Designing a nanobody against a VOC domain-containing protein

The target was a VOC domain-containing protein from Bacteroidota.

Target sequence: MAIELVNWVEIPVQNMVRARKFYEAVFEFSLADVEIDGVTYPCFPNKNDDGFSGALVQYDFTSPGRSGALVYFAASPDVATMLGRVLAAGGNIIRERTEIAPGFGYYALFEDSEGNTLALQGME

Starting nanobody, numbered sequentially along the chain: QVQLVESGGALVQPGGSLRLSCAASGFTFPILAGRWYRQAPGKEREWVAGMTYSNGYTSYEDSVKGRFTISRDDARNTVYLQMNSLKPEDTAVYYCNVYSRRNYWGQGTQVTVSS

The two are predicted to dock like this:
């Protein structure tokens, strides 16, 4: 049985209302509000839509930024299309669509509405 | 030097329409996206609508979908926001934002929706 190494991803935000608008526009879905210990988190669906893969968060021990772990979101339908949604929603390009290697697909780097550096990856 | 000049803000009654314009000039690098933001008194500036220049993709904040339309005129290098069925909650200063390797902002234009 394979072990899944990443159970959950959290994206720090400065302004939750602004961040929800950005991520809902880019991914074209509504984030689900989940209450955990009296705190409500906007959560990303997992791939089977039967649970959650992460959340937008506001903590005092982390903040939006350009350092640390780099999350690669799965691009849908493709990297160029999703990067366009990033631009329309007020994000910025750090790296345009770039081929990784033959057969390994494409990636791009962007800055979200909060100042985080993030990535898209897909086969197109 | 880069300039963004906004116009079209006015006082209008609920249910009315306005068209905002944002004339862009002085850009050396290609414009990749045009966007509109708004800021109501005592609130933070919020994204309203955006458009990519490459393929014309548009995106809107939920409360304005079906009422607002972002567009552009390439010959005049101008971004527009057509606002229909205006409501009092649309009252704000509206800002044009253009992305061309970095963000550029206009000065803002006041829209007031009141009886």
């Amino acid at each position: 049985m394979a072990i899944e190494l990443v159970n959950w991803v959290e994206i720090p935000v400065q302004n939750m209302v602004r961040a929800r608008k950005f991520y809902e526009a880019v991914f074209e879905f509504s984030l689900a509000d989940v209450e955990i210990d009296g705190v409500t988190y906007p959560c990303f669906p997992n791939k089977n839509d039967d649970g959650f893969s992460g959340a937008l968060v506001q903590y005092d021990f982390t903040s939006p930024g350009r350092s640390g772990a780099l999350v690669y979101f799965a691009a849908s339908p493709d990297v160029a299309t999703m990067l366009g949604r990033v631009l329309a929603a007020g994000g910025n390009i750090i790296r345009e669509r770039t081929e990784i290697a033959p057969g390994f697909g494409y990636y791009a780097l962007f800055e979200d509405s909060e100042g985080n550096t993030l990535a898209l990856q897909g086969m197109e | 030097q880069v300039q963004l000049v906004e116009s079209g803000g006015a006082l209008v009654q609920p249910g009315g329409s306005l068209r905002l314009s944002c004339a862009a000039s002085g850009f050396t690098f290609p414009i990749l996206a045009g966007r509109w933001y708004r800021q109501a008194p005592g609130k933070e500036r919020e994204w309203v609508a955006g458009m990519t220049y490459s393929n014309g993709y548009t995106s809107y904040e939920d409360s304005v979908k079906g009422r607002f339309t972002i567009s552009r005129d390439d010959a005049r290098n101008t971004v527009y926001l057509q606002m229909n069925s205006l409501k009092p909650e649309d009252t704000a200063v509206y800002y044009c934002n253009v992305y061309s390797r970095r963000n550029y902002w206009g000065q803002g234009t006041q829209v007031t929706v009141s009886s």

Nothing here was measured in an experiment: all structures and effects on binding are computational predictions.

Round one tried Gly50Phe/Thr52Leu in the nanobody's CDR2, and the variant ranked far lower than the starting design. Gly50 had just grazed the target's Ala88, while Thr52 had rested against Gly84 on the same helix. The variant could not be placed reliably on the target. A phenyl ring may have been too large for the space beside that helix, though neither replacement was tested alone.

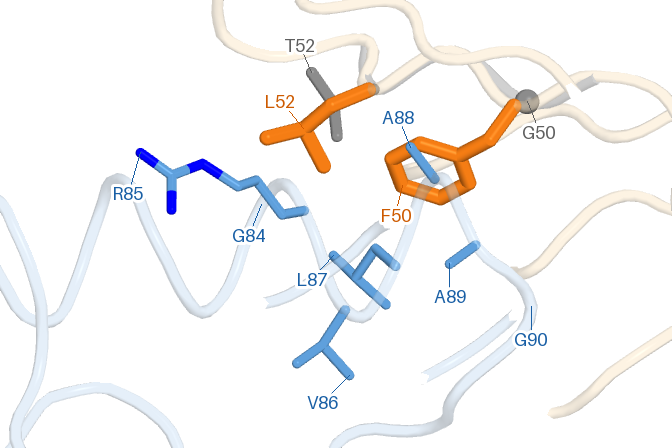
Gly50Phe/Thr52Leu overlaid on the earlier pose near target Gly84 and Ala88, with old side chains gray, new ones orange and target residues blue. In every panel, a dashed line is a polar contact in that particular model; a bond that most other predictions lack is treated as absent in the text.

With Thr52Leu/Tyr57Ala, round two was predicted to bind much more weakly. The nanobody's Tyr57, also in CDR2, had hydrogen-bonded to the target's Glu28 and lain against Arg85 and Ala88. Alanine offers neither a hydroxyl nor a broad ring, which may be why no dependable binding mode emerged.

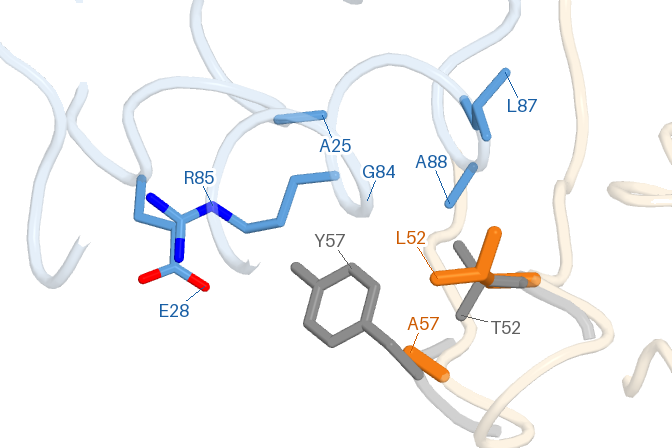
Thr52Leu/Tyr57Ala near target Glu28, Gly84, Arg85 and Ala88.

Round three brought Leu32Trp/Arg35Met into CDR1 and ranked far lower. Leu32 had only brushed the target's Leu87 and Ile93, but Arg35 had hydrogen-bonded to the backbone of Leu87 and Gly91 and touched Gly90. The new arrangement was uncertain. Methionine has length but cannot donate those bonds, and the bulky tryptophan may have added to the cost.

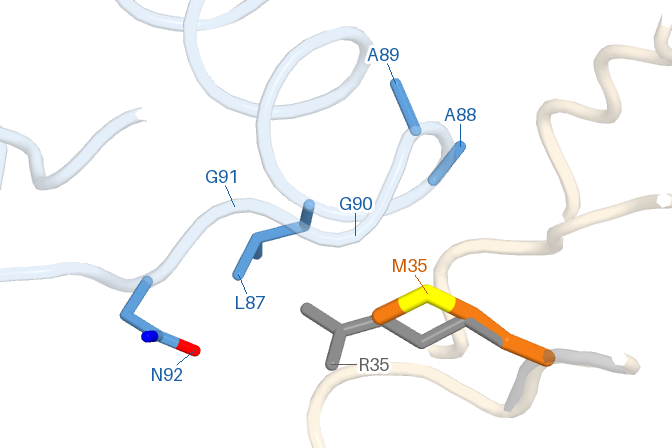
Arg35Met overlaid on the earlier pose beside target Leu87, Gly90 and Gly91.

Leu32Gly/Arg35Lys, in round four, was also predicted to bind far worse, with no trustworthy pose. Lysine kept the positive charge, but its single amino group may not span two target backbone sites as arginine's guanidinium did. The simultaneous loss of the leucine side chain left that reading tentative.

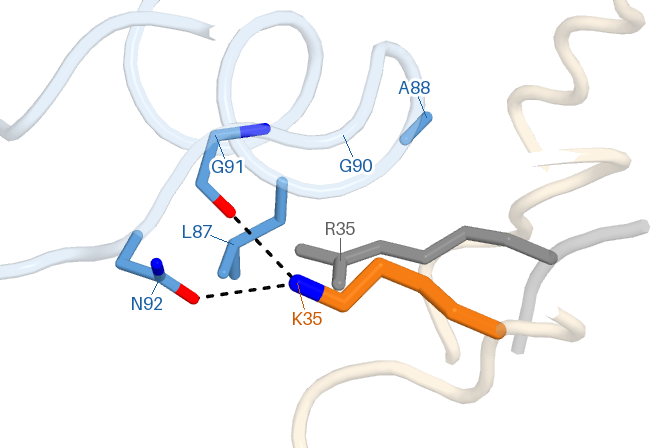
Arg35Lys with target Leu87, Gly90 and Gly91.

Round five combined Gly50Phe/Tyr99Met and ranked much lower. In CDR3, Tyr99 had leaned on the target's Leu87 and Asn92 and hydrogen-bonded to the backbone of Ile93. Methionine lacks both ring and hydroxyl, and phenylalanine again added bulk near Ala88. Either could account for the poorly defined complex.

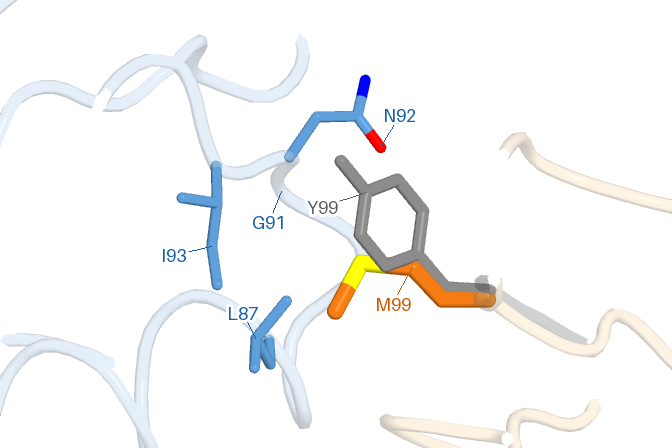
Tyr99Met overlaid on the earlier pose by target Leu87, Asn92 and Ile93.

In round six, Tyr57Asn/Tyr99Leu was predicted to bind more weakly, and its placement was unreliable. Each tyrosine had combined surface contact with a hydrogen bond, one around the target's Arg85 and Glu28, the other around Leu87 and Ile93. Asparagine retains polarity and leucine retains hydrophobicity, but neither supplies both.

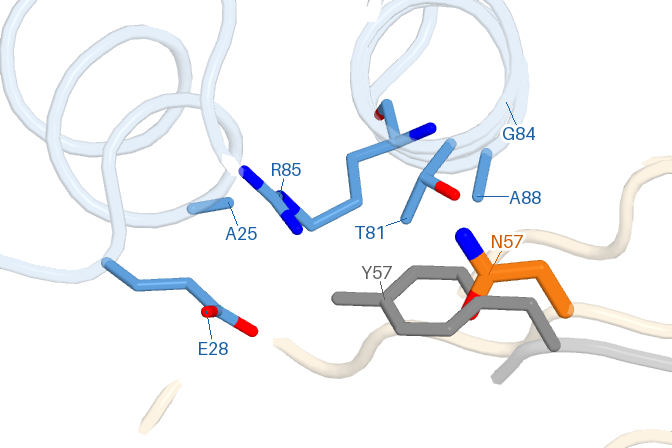
Tyr57Asn near target Glu28, Arg85 and Ala88.

Arg35His/Tyr99Gln ranked far lower in round seven. The original residues had both engaged the target's Leu87 and the stretch leading into the Asn92 strand. Their successors can form hydrogen bonds, yet no convincing pose was found, suggesting that polarity is insufficient without the right reach and shape.

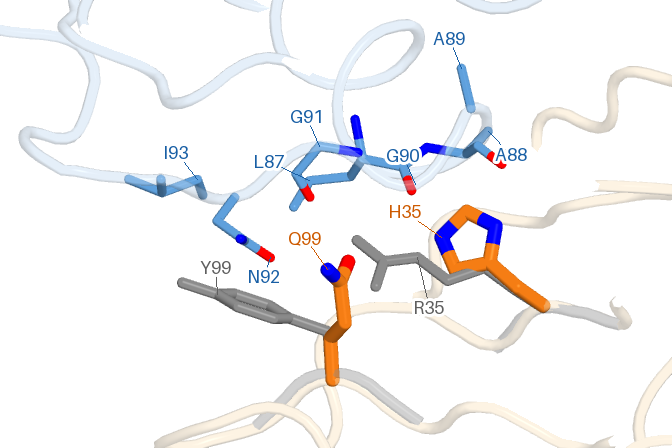
Arg35His/Tyr99Gln overlaid on the earlier pose along target Leu87 through Ile93.

For round eight, Gly50Ala/Tyr99Arg, the prediction was much weaker binding. A methyl group was added near the target's Ala88, and a flexible, charged chain took the place of the ring against Leu87. That hydrophobic neighbor plausibly suits tyrosine better, but the model was too uncertain to show which replacement mattered.

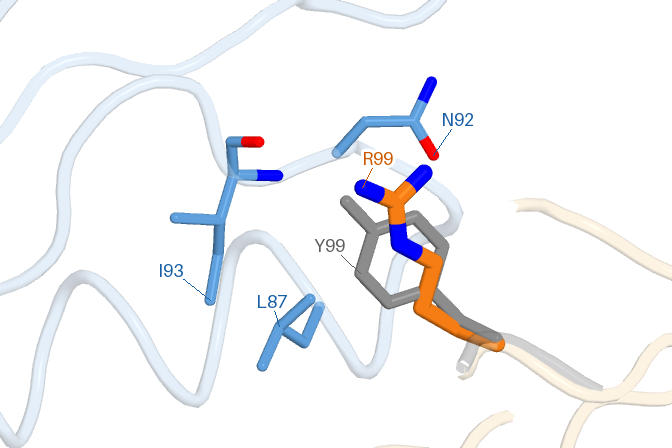
Tyr99Arg overlaid on the earlier pose near target Leu87, Asn92 and Ile93.

Round nine, Thr52Leu/Asn103Asp, ranked about level with the starting design, which remained the working design. Leu52 kept the contact with the target's Gly84 and also reached Leu87. In CDR3, Asp103 hydrogen-bonded to the target's Asn92 just as asparagine had. Since leucine could be accommodated here, its partners Gly50Phe and Tyr57Ala became the likelier causes of the losses in rounds one and two.

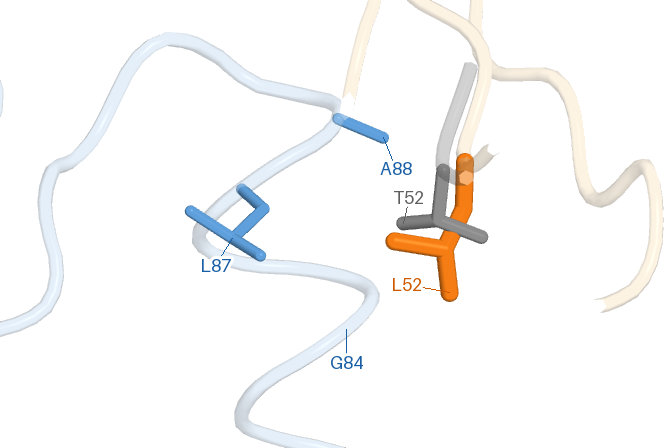
Thr52Leu beside target Gly84, Leu87 and Ala88.

The CDR2 pair Tyr57Asp/Ser59Asp was predicted to bind far worse in round ten and gave no credible pose. Ser59 had lightly touched the target's Ala25 and Ala88, which offer a carboxylate no charged partner. Asp57 removed the ring and put negative charge where tyrosine had bonded to the target's Glu28, so repulsion may have contributed.

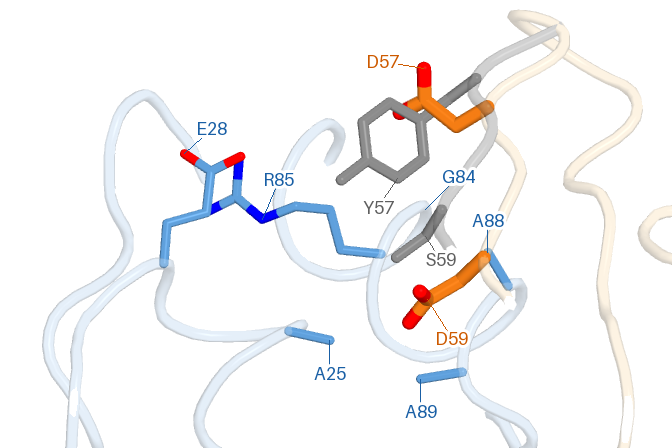
Tyr57Asp/Ser59Asp near target Ala25, Glu28, Arg85 and Ala88.

Round eleven tried Phe29Ser/Asn55Asp, which was predicted to bind more tightly and became the working design. Position 29 in CDR1 had no persistent target contact before or after. In CDR2, Asn55 had none either, but Asp55 formed a salt bridge with the target's Arg85. That pairing was a plausible source of the gain, though it was not isolated.

Other contacts shifted too. The nanobody's Arg35 traded contact with Gly90 for contact with Leu87 and added a hydrogen bond to Asn92, while framework Trp47 picked up Gly90. Framework Glu44 lost its hydrogen bond to the target's Asn15 and its salt bridge with Arg18.

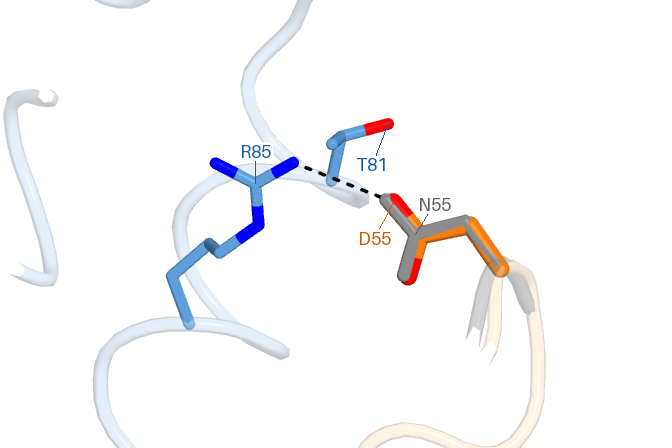
Asn55Asp near target Thr81 and Arg85, with the earlier binder overlaid on the new pose.

Against this working design, Arg35Asn/Asp55Asn ranked far lower in round twelve. It removed both the charge paired with the target's Arg85 and the long side chain bonded to Leu87, Gly91 and Asn92. The starting design had docked with Asn55, so the absence of a reliable pose pointed more toward the shortening at position 35.

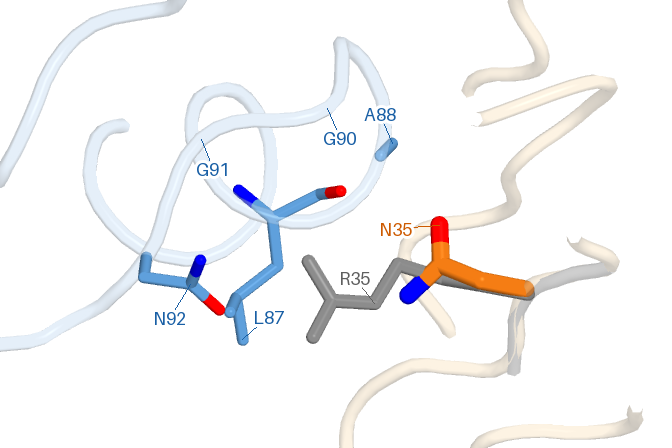
Arg35Asn overlaid on the earlier pose by target Leu87, Gly91 and Asn92.

Much weaker binding was predicted for Arg35Gly/Thr52Ile in round thirteen, and the docking was again uncertain. Glycine left no side chain to make arginine's hydrogen bonds, while isoleucine enlarged the residue facing the target's Gly84. The earlier results made the missing arginine the stronger suspect, although isoleucine branches differently from the tolerated leucine.

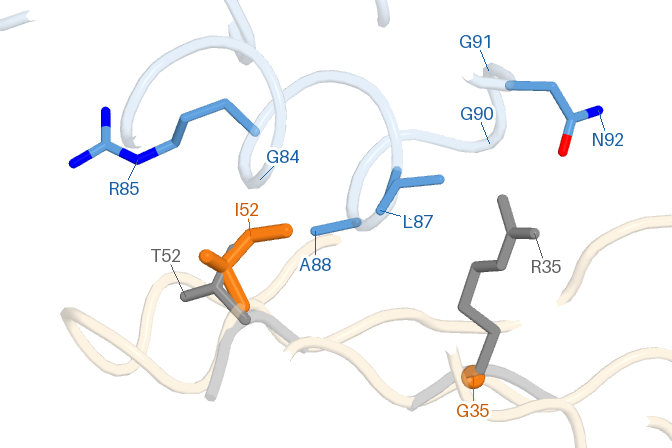
Arg35Gly/Thr52Ile overlaid on the earlier pose near target Gly84, Leu87, Gly91 and Asn92.

Round fourteen, Gly50Tyr/Tyr57Thr, ranked much lower. In the working design, Tyr57 lay against the target's Ala25 and Arg85 and hydrogen-bonded to the backbone of Ala25. Threonine's hydroxyl probably could not reach as far, and a ring at position 50 risked crowding Ala88. No well-defined complex emerged to separate these explanations.

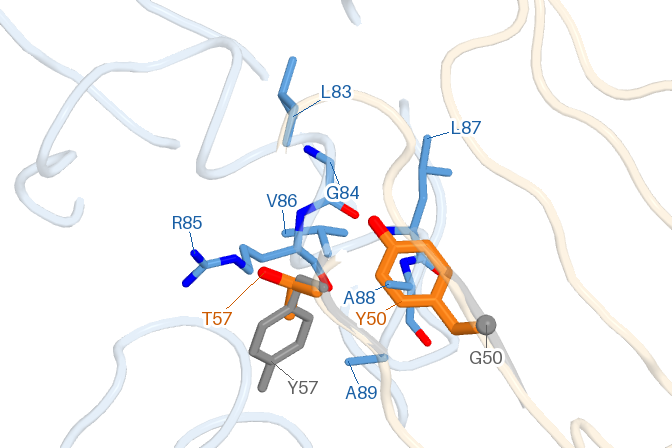
Gly50Tyr/Tyr57Thr overlaid on the earlier pose beside target Arg85 and Ala88.

Ser54Asp/Arg102Gly, in round fifteen, was predicted to bind better and was carried forward as the working design. Neither position 54 in CDR2 nor position 102 in CDR3 made a lasting target contact before or after, so direct contacts did not explain the gain. A more negative net charge or altered loop flexibility might have helped.

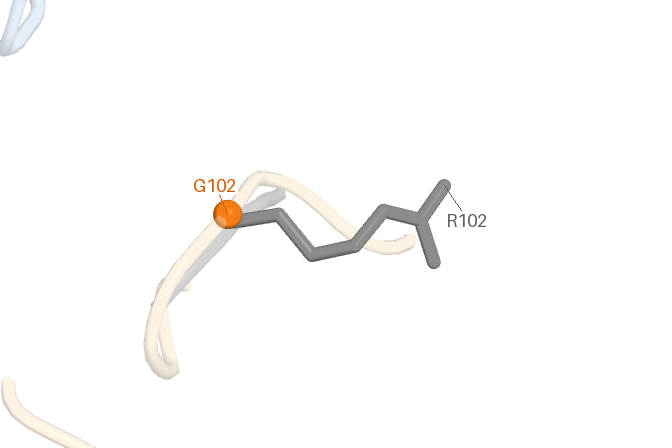
Arg102Gly, with no target residue close enough to be drawn.

In round sixteen, Tyr57Ser/Ser59Asp ranked far lower than that design and could not be positioned with confidence. Tyr57 had covered the target's Ala25 and Arg85, and Ser59 had sat against Ala89. Shrinking the first probably sacrificed contact area, while the second replacement brought a charge toward a nonpolar methyl group.

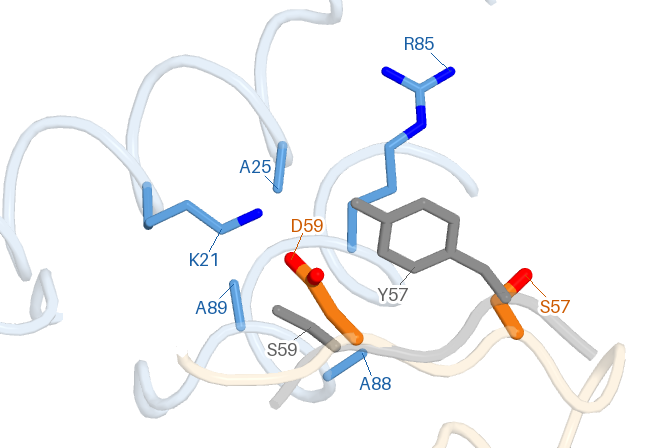
Tyr57Ser/Ser59Asp near target Ala25, Arg85 and Ala89.

The best design overall came from round fifteen and carried Phe29Ser/Ser54Asp/Asn55Asp/Arg102Gly. It ranked far higher than the starting nanobody, although its predicted interface was only moderately confident.

Final sequence: QVQLVESGGALVQPGGSLRLSCAASGFTSPILAGRWYRQAPGKEREWVAGMTYDDGYTSYEDSVKGRFTISRDDARNTVYLQMNSLKPEDTAVYYCNVYSRGNYWGQGTQVTVSS

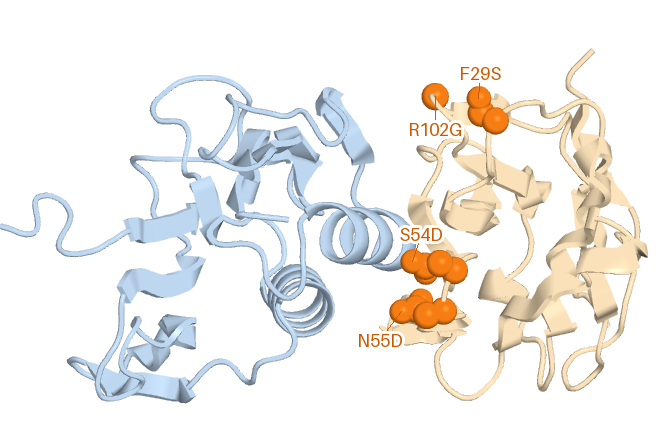
The final complex, with the target pale blue, the nanobody pale orange and side chains differing from the start shown as orange spheres.

For this target, the predictions favored a binder that covers the helix running from Gly84 to Ala89 and hydrogen-bonds to the loop and strand beyond it. They favored arginine at nanobody position 35, reaching the target's Asn92 and the backbone of Leu87 and Gly91. They also favored tyrosine at 57, against Ala25 and Arg85, and at 99, against Leu87 and Ile93, where it hydrogen-bonded to Glu96 in the final model. The nanobody's Ala33 and Trp47, never varied, supplied further nonpolar contact.

Around that core, the models favored an acidic residue at 55 facing the target's Arg85. Framework Asp62 paired with the target's Lys21, although the nanobody's Lys65 left a like charge nearby. Threonine or leucine appeared acceptable at 52, and asparagine or aspartate at 103. The predictions argued against replacing Arg35 or either interface tyrosine, enlarging Gly50, or putting aspartate at 59. Because every replacement came paired with another, these preferences rest on recurring patterns rather than on single-residue tests.